Side-chain replacements in a minibinder against ribosomal protein uS8

The starting design was a helical minibinder of 83 residues, set against a group of strands and loops on the small ribosomal subunit protein uS8 of Mycolicibacterium smegmatis. Nothing was measured experimentally; all structures and binding outcomes were computational predictions.

Target sequence: TMTDPIADFLTRLRNANSAYHDEVTLPHSKLKANIAEILKREGYISDYRTEDARVGKSLVVQLKYGPSRERSIAGLRRVSKPGLRVYAKSTNLPRVLGGLGVAIISTSSGLLTDRQAARQGVGGEVLAYVW

Starting binder sequence: GLREFMEFLYRIGKEFEQLLEAGDKESLEIMEEQLEFLDKNQLEKLLRKFGVEDEEDKRKAKKAFRRFMRYYKRRLREAKRRQ

Structure prediction before any mutation:
């Protein structure tokens, strides 16, 4: 379960989204919370929060659907994985659907979208695509 | 306008060419899901997003989008057969 916690997080989001669940709860980490912040700011989820759990903390993500039940997250894919890391230079950051989606980039300045990373002139590890 | 819409399709095409070049299972699955996304009522949203209002320009954009989708769906099918 801990071989790739980000892949686990993204899979849980994808499954909950497909099932039209209102929320998904999973073990908290700073990295997961930072991913959730990008998803919220980019409009893919409605909110997230941290709650105390019996052991440690939980991250609760509130999923977002439109009035006709259209999913705000259409797709969500892990890119860089343990054992096969994917990096991009600031001059060649990936685009997702010409800009309709985002790439989440782990940089020395923290997690950024592809547009934020390009604006700051930094590259990094490509964690995921969201569209 | 129409020019910006066509440039947008070109950019997505370049992304799809990179996924086809990589050719591994994960890349092809990404392309498949993204093509499915585009196929679901995205054209009208895109016409509004890019301000394609003239009826002739709308016709050109719709024709270009249809050709784009047909071409890349075919490319994806061919790439999956090599898997």
């Amino acid at each position: 379960t801990m071989t790739d916690p980000i892949a686990d997080f993204l899979t849980r989001l994808r499954n909950a989204n497909s099932a039209y669940h209102d929320e998904v709860t999973l073990p908290h980490s700073k990295l997961k919370a930072n991913i959730a912040e990008i998803l919220k700011r980019e409009g893919y989820i409605s909110d997230y929060r941290t709650e105390d759990a019996r052991v440690g903390k939980s991250l609760v993500v509130q999923l977002k659907y439109g009035p006709s039940r259209e999913r705000s997250i259409a797709g969500l894919r892990r890119v860089s994985k343990p054992g096969l890391r994917v990096y991009a230079k600031s001059t060649n950051l990936p685009r997702v659907l010409g800009g309709l989606g985002v790439a989440i980039i782990s940089t020395s300045s923290g997690l950024l979208t592809d547009r934020q990373a390009a604006r700051q002139g930094v590259g990094g590890e490509v964690l995921a695509y969201v569209w | 306008g129409l020019r910006e819409f066509m440039e947008f399709l070109y950019r997505i095409g370049k992304e799809f060419e990179q996924l086809l070049e990589a050719g591994d299972k994960e890349s092809l699955e990404i392309m498949e899901e993204q093509l499915e996304f585009l196929d679901k009522n995205q054209l009208e949203k895109l016409l509004r997003k890019f301000g394609v209002e003239d009826e002739e320009d709308k016709r050109k954009a719709k024709k270009a989008f249809r050709r784009f989708m047909r071409y890349y769906k075919r490319r994806l099918r061919e790439a999956k057969r090599r898997q």

The binder's first helix laid F8, I12 and E15 along the target loop from R95 to L100. On its second helix, E26 paired with target K81, E29 and E33 paired with target R77, and I30 rested on target R77 and Y129. Farther along, binder Q34, F37 and L38 gathered around target L97, near target W131. Its third helix brought L46 and K49 against target L100. Every replacement was made in the binder, starting from the running best.

Trial 1 was E15F/F37W. E15 had lain against target R95, V96 and L97, hydrogen-bonding to the backbone of L97 and G98, while F37 had touched target A74, L97 and W131. The pair appeared to improve predicted binding and was carried forward. F15 gave up the hydrogen bonds but reached target Y129, and W37 added target L100. Binder F16 met target L97, while K49 eased away from target L100. Broader nonpolar coverage probably helped, though neither replacement could be credited alone.

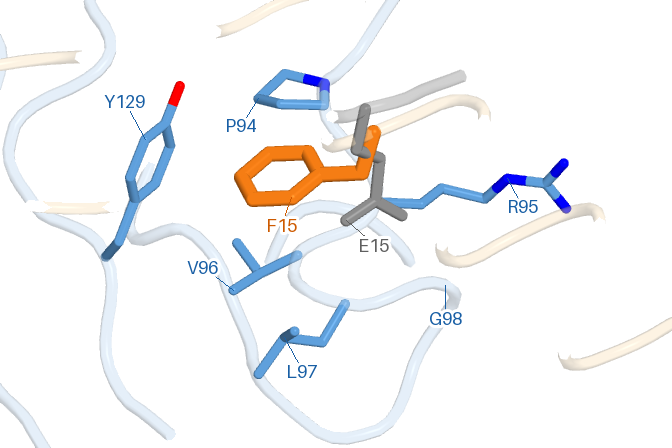
E15F beside target R95, V96, L97 and Y129, with the old side chain gray, the new one orange and target residues blue. Here and below, any dashes link polar atoms that lie close in one sampled model; the discussion ignores those that don't recur across predictions.

Trial 2 was F8Q/R11H/I30Q. F8 had touched target G98 and L100, R11 had sat near the like-charged target R95, and I30 had met target R77, Y129 and W131. The variant's predicted engagement likely faded. Q8 hydrogen-bonded to the target G98 backbone, Q30 to target R77, and H11 leaned on target R95. Target Y129, however, lost binder positions 15 and 30, so the new polar bonds may not have repaid the lost packing.

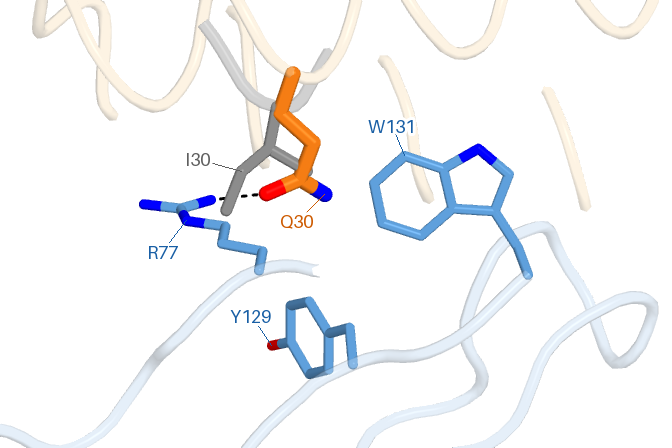
I30Q with target R77, Y129 and W131.

Trial 3, E26W/L46I, replaced the salt-bridge partner of target K81 and a leucine that grazed target L100. Carrying both, the design was predicted to be a far weaker binder than the running best. W26 lay against target K81, I46 had no lasting contact, and binder F15 slipped off target L97. Losing the charge pair was a plausible cause.

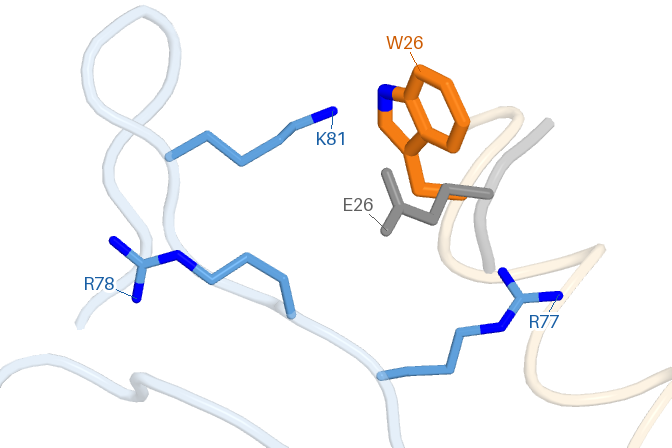
E26W with target R77, R78 and K81.

Trial 4 was E26Y/I30L/W37L. E26 had paired with target K81, I30 had touched target R77, Y129 and W131, and W37 had covered target A74, L97, L100 and W131. As far as predicted binding went, the set was highly detrimental. The binder could not be placed reliably, so its contacts were unknown. Removing a charge pair and a large ring together may have undermined the second helix's hold.

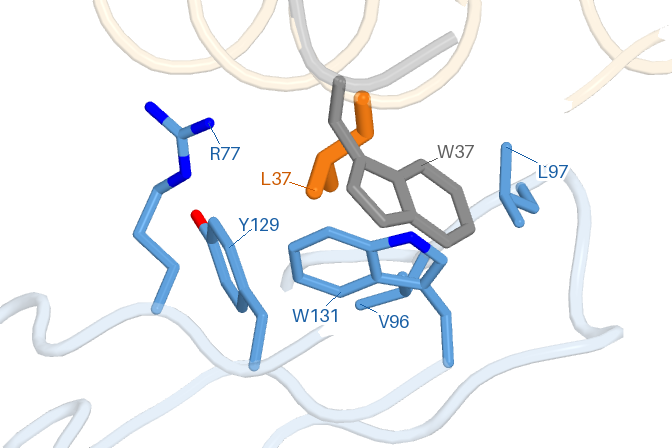
W37L, with the old binder laid onto the new pose, and target R77, V96, L97, Y129 and W131.

Trial 5 was F8E/I12N/L46W. F8 had rested on target G98 and L100, I12 on target L97, and L46 lightly on target L100. These replacements were expected to weaken the complex greatly. No dependable arrangement emerged. Burying a charge beside the target's leucines would be costly, and the tryptophan might have crowded them, but the effects could not be separated.

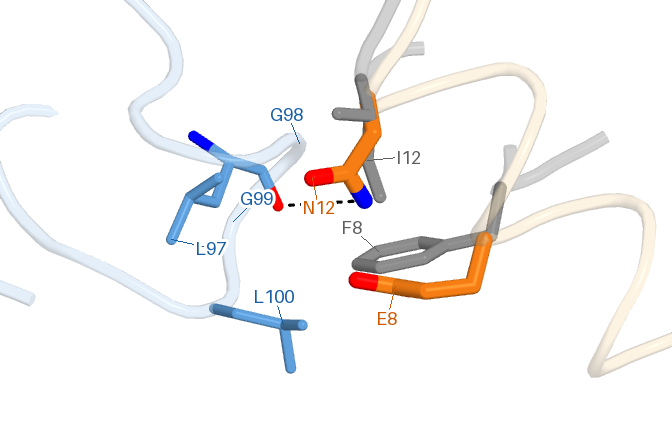
F8E/I12N with target L97, G98, G99 and L100.

Trial 6 was F15M/Q18N/L46N. F15 had spanned target R95, V96, L97 and Y129, whereas Q18 had only brushed target N92 and P94, and L46 target L100. The set appeared to impair predicted binding severely. The binder's position became uncertain, perhaps because it had lost both a broad aromatic face and a leucine that may have supported its own fold.

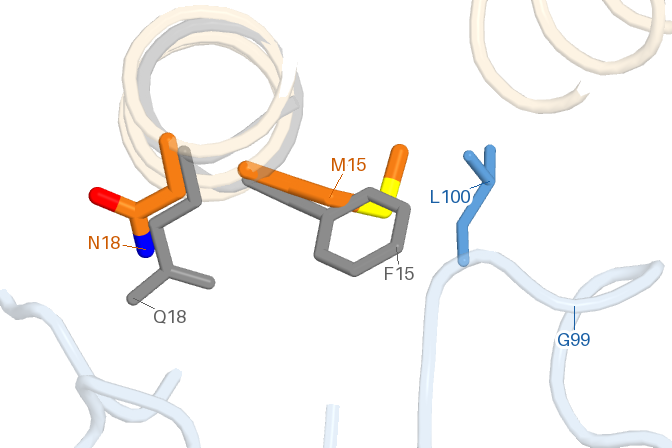
F15M/Q18N, with the old binder laid onto the new pose, and target G99 and L100.

Trial 7, F8L/E44P, changed the ring lying on target G98 and L100 and a third-helix glutamate with no regular target partner. The variant's predicted engagement likely intensified, and it became the running best. L8 kept target L100, while binder R11 settled against target G98 and hydrogen-bonded to its backbone. Binder K45 formed a salt bridge with target E70. The smaller leucine may have made room for R11, or the proline may have adjusted the third helix.

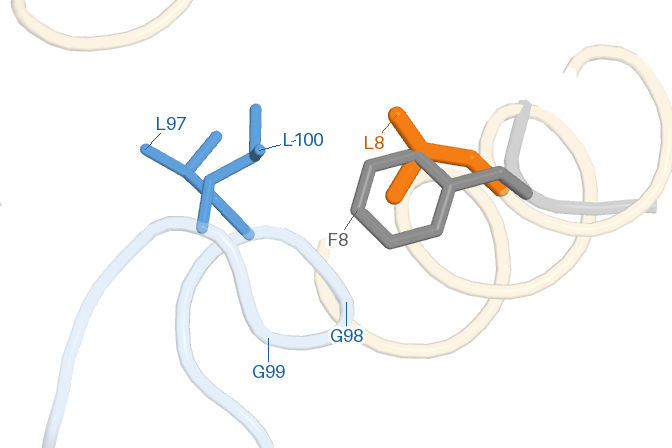
F8L with target L97, G98, G99 and L100.

Trial 8 was E26F/L38M, at residues that had paired with target K81 and touched target L97, respectively. With these replacements, the modelled design was probably a weaker binder than the running best. F26 lay on target V79, M38 scarcely reached target L97, and binder E29 lost its bridge to target R77, although E33 gained one to target R14. A nonpolar contact seemed a poor exchange for charge pairing on this basic surface, and looser packing at position 38 may have contributed.

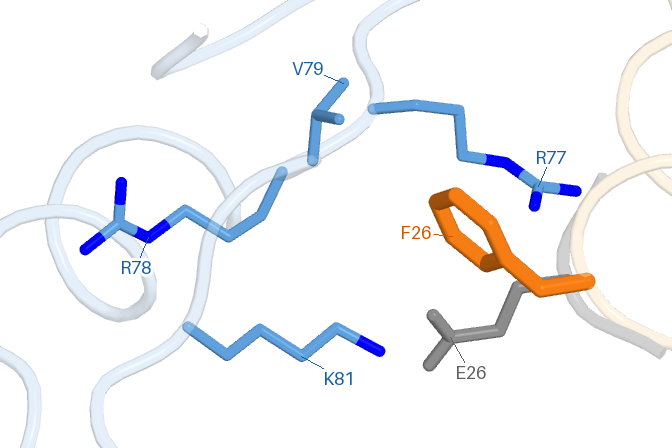
E26F with target R77, R78, V79 and K81.

Trial 9 was E33W/K49V. E33 had bridged to target R77 while lying against target W131, and K49 had skimmed target L100. For predicted binding, the pair was strongly detrimental. No trustworthy placement was found. Since E33 had been the more involved, exchanging its charge for a bulky ring was the likelier cause.

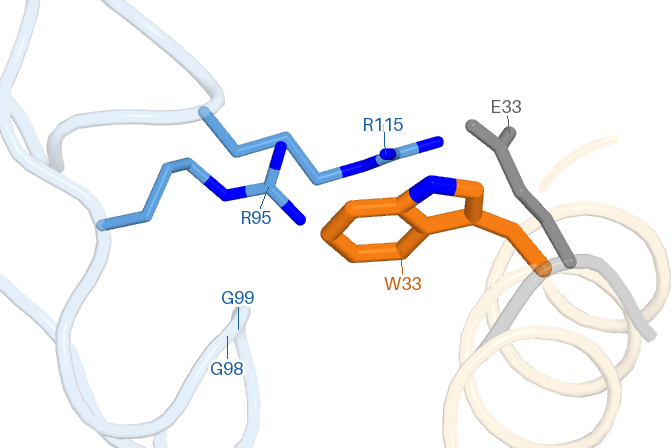
E33W, with the old binder laid onto the new pose, and target R95, G98, G99 and R115.

Trial 10, E17D/L46I, altered a first-helix residue without a lasting target contact and the leucine resting on target L100. The pair was expected to leave the complex's strength about unchanged, and it was not kept. D17 stayed clear, I46 only grazed target L100, and binder W37 lost that same leucine. The bridge from binder K45 to target E70 also disappeared, suggesting that these contacts were dispensable.

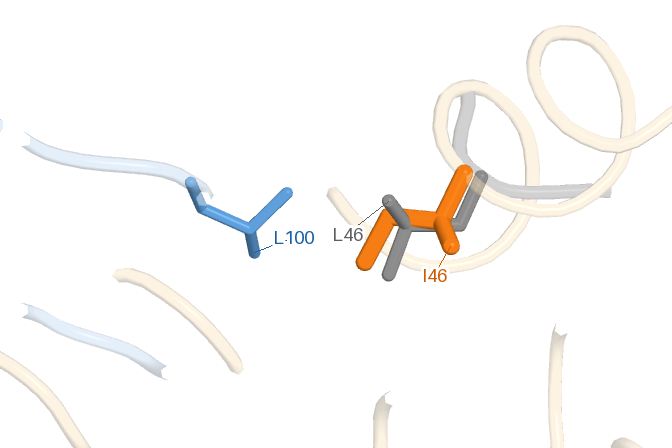
L46I with target L100.

Trial 11 was R11T/I12S. R11 had hydrogen-bonded to the target G98 backbone near target R95, and I12 had touched target L97. The pair appeared to have no real effect on predicted binding and was set aside. T11 preserved the backbone bond, and S12 still touched target L97 while bonding to the backbone of L97 and G98. Small hydroxyl side chains apparently offset their lost bulk by finding partners on the loop.

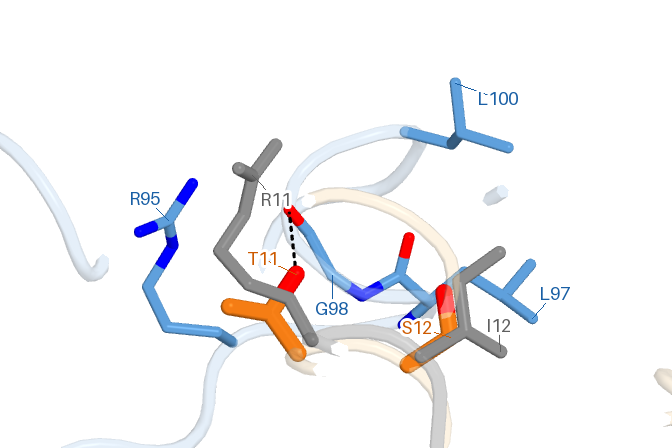
R11T/I12S with target R95, L97, G98 and L100.

Trial 12, L2F/D54N, changed residues in the first helix and a loop, neither in regular contact with the target. Predicted engagement likely remained steady, and the running best stood. The new side chains also stayed off the target, which probably explained the result.

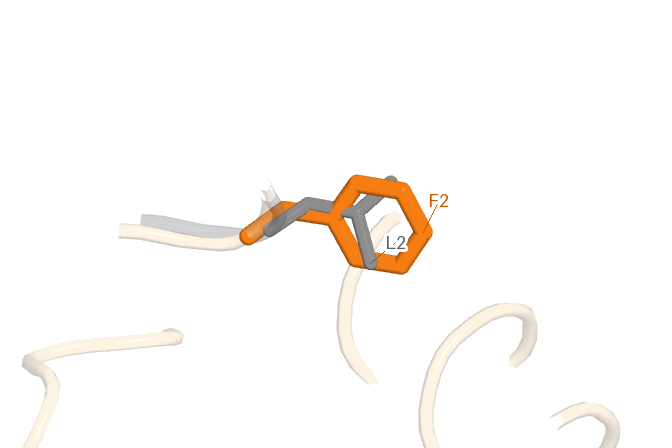
L2F, with no target residue close enough to be drawn.

Trial 13 was L19A/Q34M/K62R. L19 had brushed target Y129, Q34 had touched target L97 and W131, and K62, in the fourth helix, had no steady target partner. Carrying these, the modelled design was probably no different a binder from the running best, which was retained. M34 kept the glutamine's neighbors, A19 and R62 held none on the target, and binder E29 lost target R77. Small gains and losses may have cancelled.

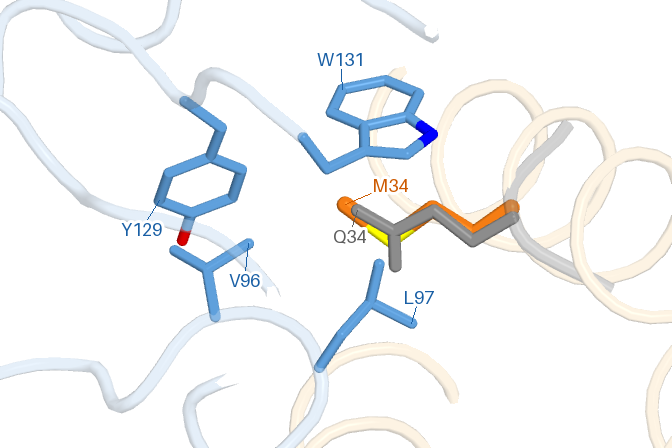
Q34M with target V96, L97, Y129 and W131.

Trial 14 was I12W/W37N. Both old residues had touched target L97, and W37 had also covered target A74, L100 and W131. As far as predicted binding went, the pair was very detrimental. The binder had no reliable position. Asparagine probably could not fill the tryptophan's nonpolar site, and a large ring at position 12 may have crowded the target loop.

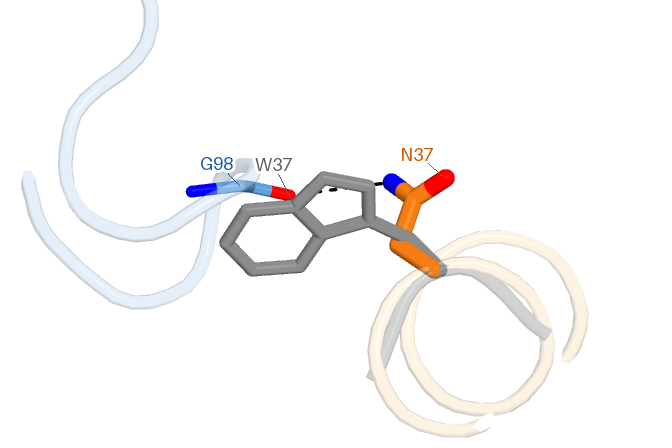
W37N, with the old binder laid onto the new pose, and target G98.

Trial 15, E26D/E29W, replaced the glutamates paired with target K81 and R77, respectively. It was expected to leave the complex about as stable as before and was not adopted. D26 maintained the bridge to target K81, while W29 lay against target R77. Charge seemed to matter more than length at position 26, and at position 29 a ring against arginine may have stood in for the salt bridge.

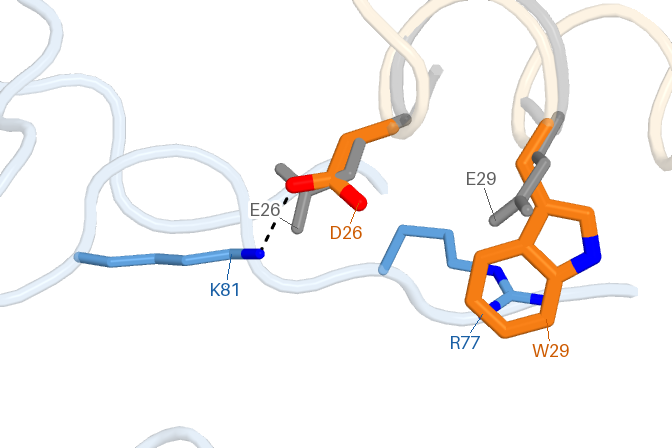
E26D/E29W with target R77 and K81.

Trial 16 was Q34M/E36D/M69L. Q34 had touched target L97 and W131, while E36 in the second helix and M69 in the fourth had no persistent target contacts. The set appeared to improve predicted binding slightly and was carried forward. M34 now reached target Y129 as well, while D36 and L69 stayed off the target. Methionine plausibly suited these nonpolar neighbors, but it had brought no net gain in trial 13, so the credit remained uncertain.

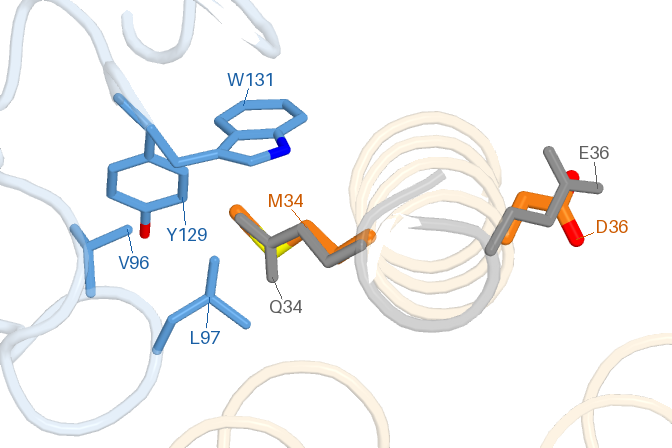
Q34M/E36D with target V96, L97, Y129 and W131.

Trial 17, K14R/F50Y, changed residues in the first and third helices that had no steady hold on the target. The variant's predicted engagement likely stayed level, and it was not kept. Neither new residue settled on the target. Binder Q18 gained a hydrogen bond to target N92 and E26 pressed against target K81, but these additions apparently counted for little.

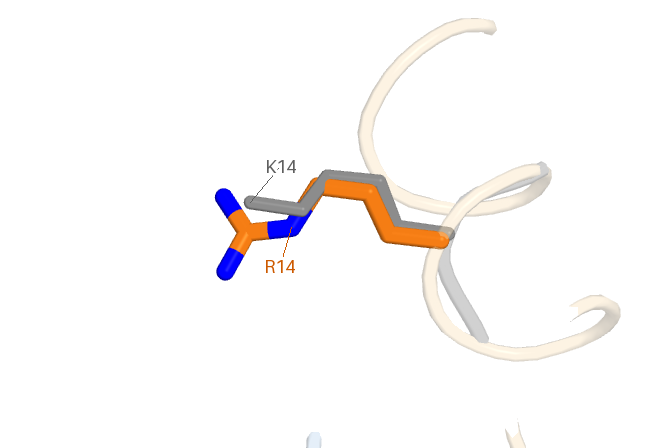
K14R, with no target residue close enough to be drawn.

The best design overall came from trial 16 and carried F8L/E15F/Q34M/E36D/F37W/E44P/M69L. It was predicted to be a far better binder than the starting design, with a confidently modelled interface.

Final binder sequence: GLREFMELLYRIGKFFEQLLEAGDKESLEIMEEMLDWLDKNQLPKLLRKFGVEDEEDKRKAKKAFRRFLRYYKRRLREAKRRQ

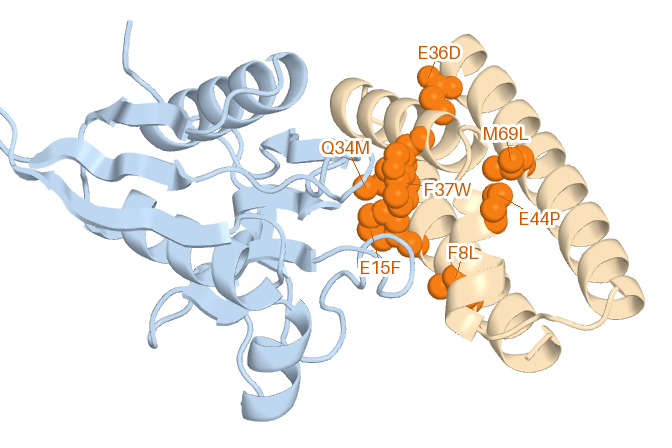
The whole final complex, with the target pale blue, the binder pale orange and side chains that differ from the start as orange spheres.

The predictions favored a broad nonpolar surface over target L97, L100, Y129 and W131. Large aromatic residues at binder positions 15 and 37 lay at its center, supported by L8, I12, F16, I30, M34 and L46. Beside it, they favored acidic residues facing the target's basic patch: glutamate or aspartate at binder position 26 for target K81, and glutamate at 33 for target R77. Binder position 29 tolerated tryptophan, and positions 11 and 12 together accepted small hydroxyl side chains that bonded to the target backbone.

The predictions disfavored aromatic replacements at binder positions 26 and 33, smaller nonaromatic residues at 15 and 37, and polar residues at 8 and 30. Each was tried only alongside other replacements, so these cautions remained inferences. On the whole, the favored binder covered the target's exposed leucines and rings while keeping its charge pairs with target R77 and K81.